# Mutating a minibinder against menaquinone-dependent protoporphyrinogen oxidase

The target was menaquinone-dependent protoporphyrinogen oxidase from Seleniivibrio.

Target sequence: MKVITIYASKYGSTKTVAEWITERFALEGFKAECADVETNPMCFGCDLILLGSGIYSHKFLPSIEQYIAENINLLMTKKTALFGVAMRTETFFRKGNAYGGAIMLERYGAMLGQKCIAGKILGGEMVFSRLSEGDVHRLEKFYHSIALSEAEKAQRMSPRTMMDKKQCWDFAEEILGALG

Starting binder sequence: MTKEELREFAEDFLEDLVPSVESNAEGFFDIGPIVKLYAYKNGKEEDLKKYFGVEDLEDAVEDFIKYVVEVVKER

Every structure and binding outcome described here was predicted by computation rather than measured.

## 1. E22S, A25M and F28M

The binder was altered by E22S, A25M and F28M, and its predicted grip on the target was greatly loosened. In the starting design, E22 formed a salt bridge with target R156, A25 lay against target G54 and Y56, and F28 rested on target D135 and R138. The variant could not be placed reliably. Losing the charge or crowding the alanine's site may have contributed, and the mutations were discarded.

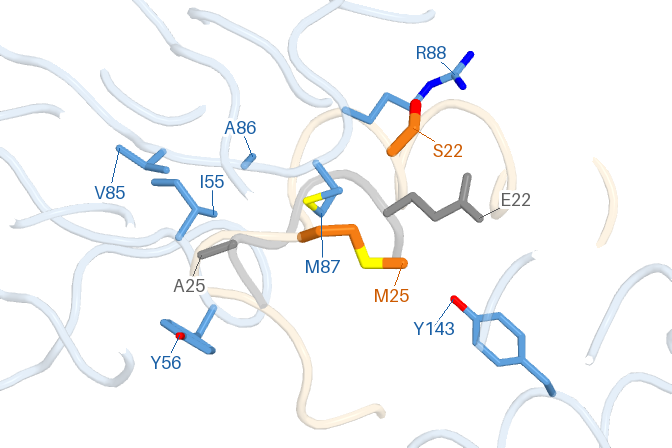
A25M and E22S overlaid on the parent pose near target I55, Y56 and R88, with old side chains gray, new ones orange and target residues blue. These views use one predicted model apiece and draw its polar contacts as dashes; some don't hold up in repeat predictions, and the text doesn't count them.

## 2. N24L and E26L

After N24L and E26L, predicted affinity was far lower. Binder N24 had hydrogen-bonded to the backbone of target S57, and E26 to target S13. Leucine side chains cannot make such bonds, which may explain why no dependable complex emerged. The parent sequence was retained.

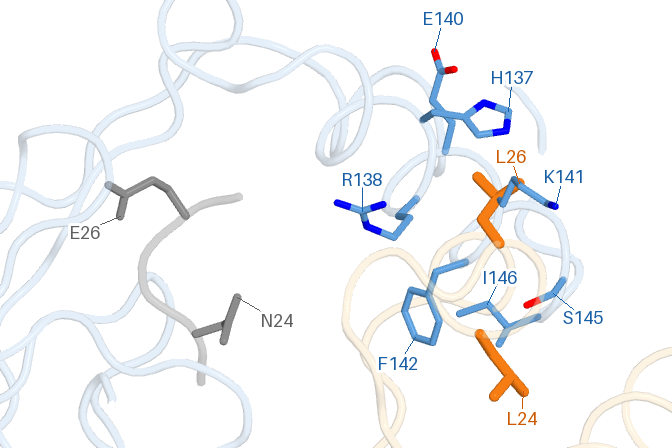
E26L and N24L overlaid on the parent pose, with target R138, K141 and F142.

## 3. L17F and S20M

The L17F/S20M variant was predicted to gain affinity. In the binder's first helix, F17 kept the leucine's contact with target F142 and also reached I146. M20 preserved a backbone hydrogen bond to target H58 while adding side-chain packing against H58, F92 and Y99. The larger nonpolar groups probably covered these surfaces more fully, although their contributions were not separated. Both entered the parent sequence.

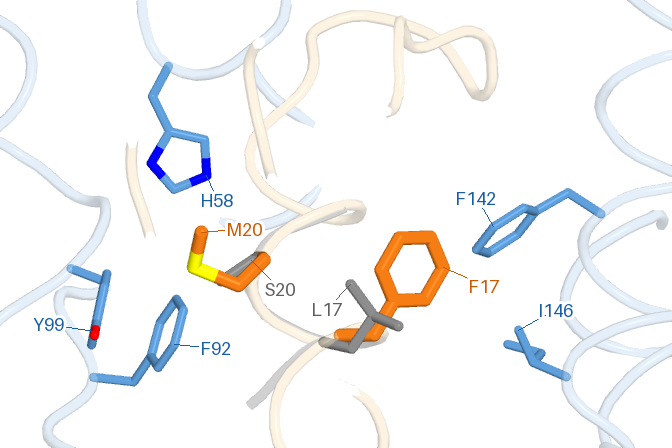
S20M and L17F with target H58, F92, Y99, F142 and I146.

## 4. L14I, D16R and I34P

The combination of L14I, D16R and I34P was flagged by the predictions as probably far weaker than the parent sequence. Binder L14 had touched target I146, D16 had paired with target R94, and I34 had lain against target S57. No credible pose remained. Arginine could have repelled R94, and proline could have distorted the binder's second helix. None of the mutations was kept.

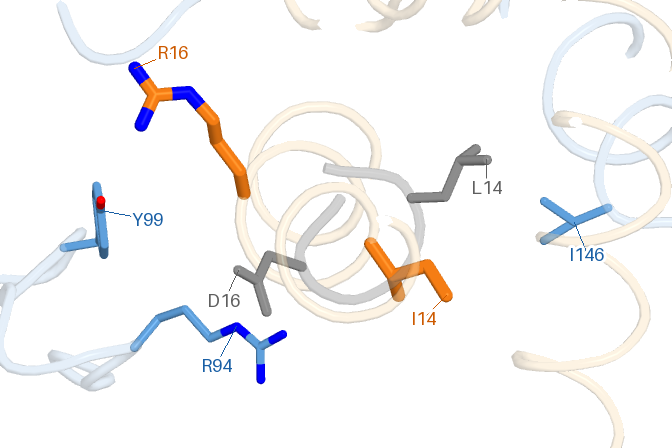
D16R and L14I with target R94, Y99 and I146.

## 5. D16F and V72N

In the D16F/V72N variant, predicted recognition of the target was better. F16 gave up the aspartate's salt bridge but lay against target F92, R94 and Y99, while binder D12 took over pairing with R94. N72, in the fourth helix, retained contact with target I146 but not A147. An aromatic ring plausibly suited the aromatic patch beside R94, with the charge still balanced. Both mutations were carried forward.

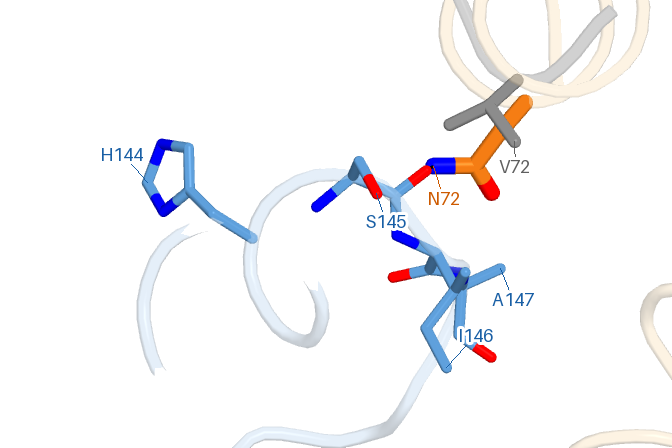
V72N with target S145, I146 and A147.

## 6. S23Y, F28D and K41Q

Introducing S23Y, F28D and K41Q loosened the binder's predicted hold. Y23 extended beyond the serine's contact with target M104 to R88, E90, F92 and G100. D28 formed a salt bridge with target R138 but approached the like-charged D135. Q41 lost the lysine's hydrogen bonds to target N97 and A98, and binder I31 left target F142. These costs may have outweighed the new packing, and the parent sequence stood.

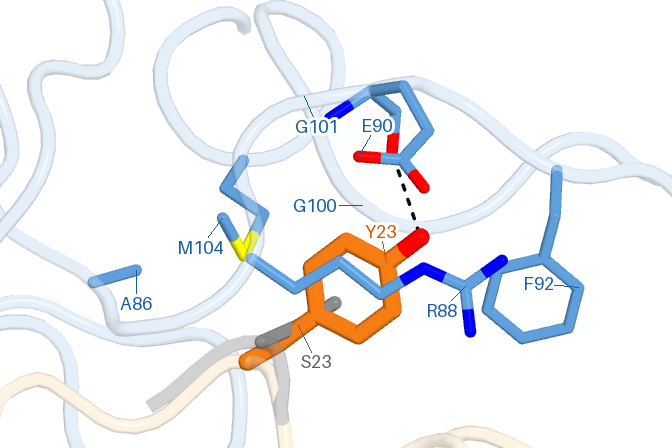
S23Y with target R88, E90, F92, G100 and M104.

## 7. K41Q, V61I and N72V

With K41Q, V61I and N72V, modelled affinity was lower. Q41 kept a backbone hydrogen bond to target N97, but the shorter, neutral side chain no longer bonded to the backbone carbonyl of A98. Position 61 made no lasting target contact with either residue, and V72 touched target S145 instead of I146. Binder I31 again lost target F142. The variant was set aside.

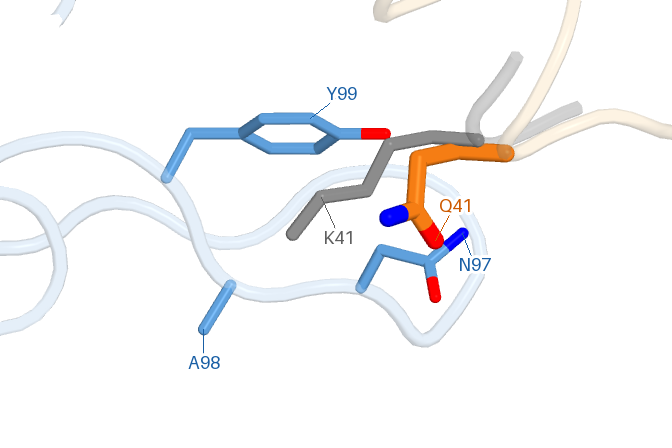
K41Q with target N97, A98 and Y99.

## 8. P19L and K41Q

The P19L/K41Q variant was expected to lose affinity. Binder L19 rested on target F92 much as proline had, whereas Q41 again lacked the bond to target A98, and binder I31 parted from target F142. The recurrence suggested that lysine's reach and charged amine mattered, although K41Q was never tested alone. Neither mutation was adopted in this round.

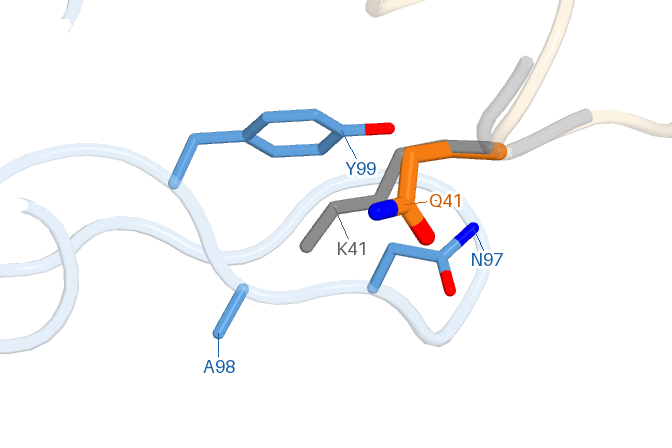
K41Q beside target N97, A98 and Y99.

## 9. F17Y, A25E and K41L

F17Y, A25E and K41L together gave far lower predicted affinity than the parent sequence. Binder A25 had fitted against target G54, Y56 and V85, where glutamate would probably bury a charge in little space. Y17 added a hydroxyl to a ring that had faced nonpolar target F142 and I146, and L41 removed the amine that bonded to target A98. With no trustworthy pose, the cause remained unresolved, and the variant was dropped.

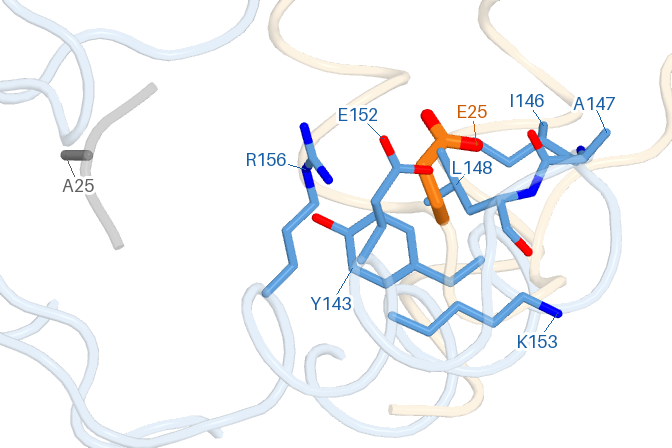
A25E overlaid on the parent pose, with target Y143, I146, E152 and R156.

## 10. F28I, F29W and I34Q

For the F28I/F29W/I34Q variant, computed recognition was much poorer. In the binder's loop, F28 had contacted target Y56, D135 and R138, and F29 had contacted L139 and F142. Binder I34 had touched target S57. Reshaping adjacent loop residues while making position 34 polar may have spoiled the fit, but no settled pose was available to show how. The parent sequence was unchanged.

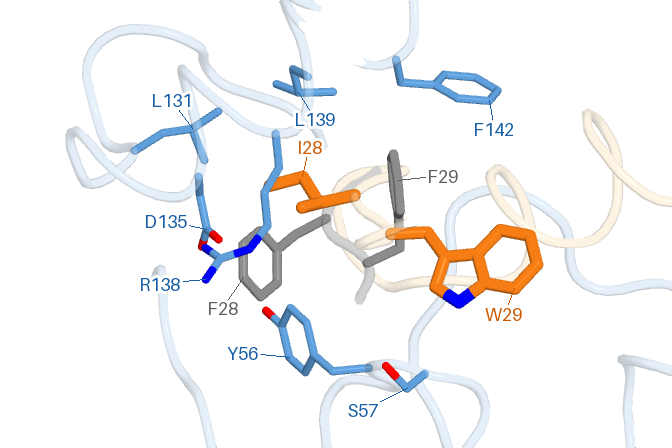
F28I and F29W with target Y56, D135, R138, L139 and F142.

## 11. V21F, I31T and P33I

Altering the binder by V21F, I31T and P33I greatly weakened its predicted grip. Binder V21 had only grazed target Y143 and R156, P33 had brushed target S57, and I31 had leaned on target F142. The complex could not be modelled with confidence. Phenylalanine may have been too bulky at position 21, or threonine too polar at 31. The mutations were rejected.

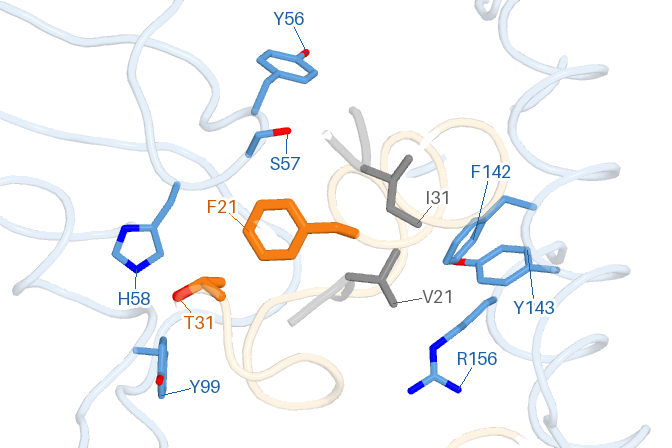
I31T and V21F overlaid on the parent pose, with target F142, Y143 and R156.

## 12. V18T and F29H

After V18T and F29H, expected affinity was much lower. Binder V18 had made only marginal contact with target R156, while F29 had covered target L139 and F142. Both replacements introduced polar groups, and histidine may have been ill suited to that nonpolar surface. No reliable pose was obtained, and the parent sequence was kept.

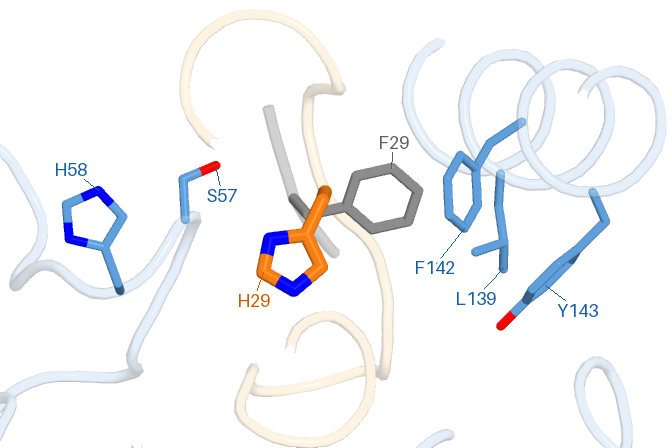
F29H with target L139, F142 and Y143.

## 13. N24T and F28D

The N24T/F28D variant lost predicted affinity. T24 retained the backbone hydrogen bond with target M87 but lacked the asparagine's bond to S57. D28 formed a salt bridge with target K10 and stayed against Y56, giving up the ring's contacts with D135 and R138. Binder I31 also lost target F142. The new charge pair apparently did not compensate here, and the variant was not pursued.

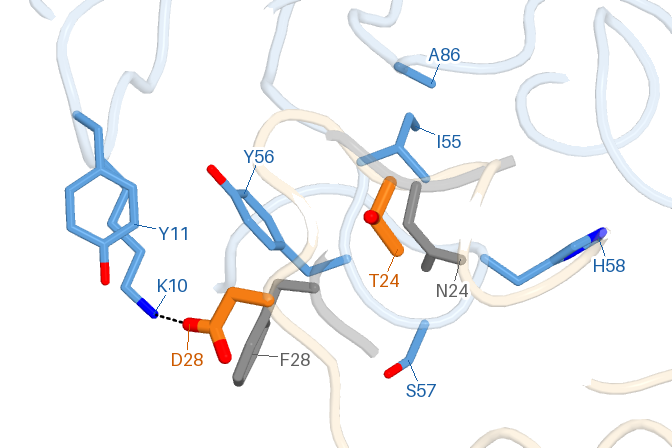
F28D and N24T with target K10, Y11, Y56 and S57.

## 14. P19L, S23Y and N24T

P19L, S23Y and N24T together were predicted to give tighter binding than the parent sequence. L19 remained on target F92, and T24 kept its backbone bond with target M87 while losing the bond to S57. Y23 exchanged the serine's contact with target M104 for packing against R88, E90, F92 and G100, and hydrogen-bonded to the E90 backbone. Tyrosine was the likeliest contributor, though this was not isolated. Each mutation had previously appeared in a variant predicted to be weaker, but this combination became the parent sequence.

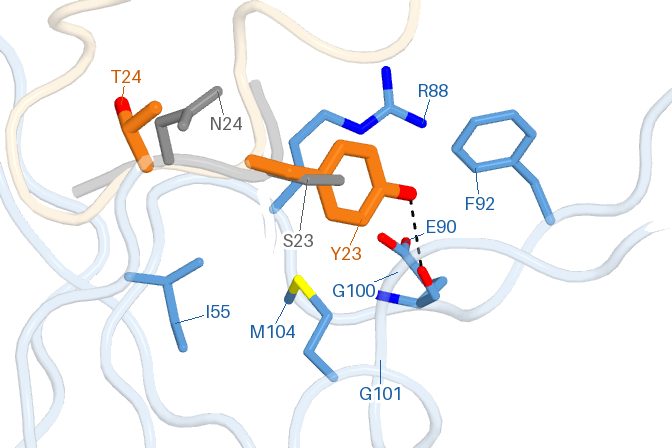
S23Y and N24T with target R88, E90, F92 and G100.

## 15. F29Y, L37R and K41L

In the F29Y/L37R/K41L variant, predicted recognition was far poorer. Y29 left target L139 and F142 for Y56. R37 gained a hydrogen bond to target H58 but lost the leucine's contact with Y99, and L41 forfeited the bonds to target N97 and A98. Binder F16 and Y38 also withdrew from target F92 and R94, respectively, suggesting that this side of the interface had loosened. Nothing was carried forward.

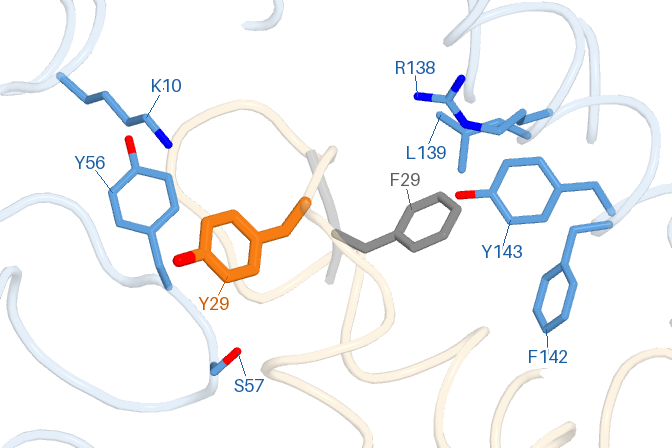
F29Y with target Y56, L139 and F142.

## 16. F28D, F29I and E74S

The binder was altered by F28D, F29I and E74S, and its predicted grip was tightened. D28 lost the ring's packing on target D135 and L139, but paired with K10, hydrogen-bonded to Y11 and lay against Y11 and Y56, despite the nearby negative charge of D135. I29 left target L139 and F142 and only skimmed Y56 and R138. Position 74 had no persistent target contact before or after. The smaller neighbor may have helped D28 settle, although the contacts did not fully explain the gain. All three mutations were retained.

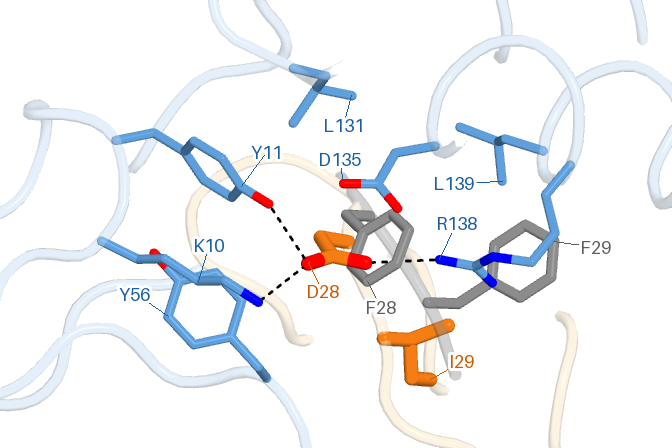
F28D and F29I with target K10, Y11, Y56, D135 and R138.

## What the predictions favored

The best design carried D16F, L17F, P19L, S20M, S23Y, N24T, F28D, F29I, V72N and E74S. Its interface was modelled with confidence, and it was predicted to bind far better than the starting design.

Final binder sequence: MTKEELREFAEDFLEFFVLMVEYTAEGDIDIGPIVKLYAYKNGKEEDLKKYFGVEDLEDAVEDFIKYVVEVNKSR

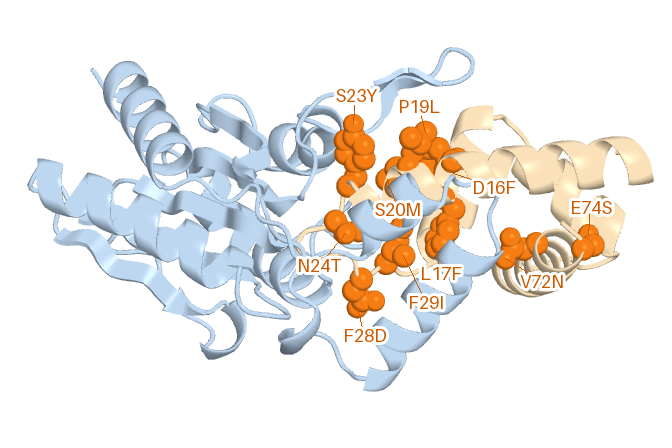
The final complex, with the target pale blue, the binder pale orange and side chains that differ from the start as orange spheres.

The predictions favored large nonpolar side chains along the binder's first helix: F16, L19 and M20 around target F92, and F17 against target F142. Nearby, binder D12 and E15 balanced target R94. In the second helix, L37 covered target H58 and Y99, and K41 bonded to the backbone of target A98.

Binder residues 22 to 26 formed backbone hydrogen bonds with target I55, Y56, M87, R88 and E125. Here the models favored an aromatic hydrogen-bond donor at 23, a small side chain at 25, and glutamates at 22 and 26, facing target R160 and S13, respectively. Aspartate at 28, beside target K10 and Y11, was favored only in the variant that also carried I29 and S74.

The predictions argued against enlarging A25, replacing K41, placing arginine at 16 or proline at 34, using leucines at 24 and 26, and putting tryptophan, histidine or tyrosine at 29. Because every round changed several residues, these preferences applied to combinations more firmly than to any single mutation.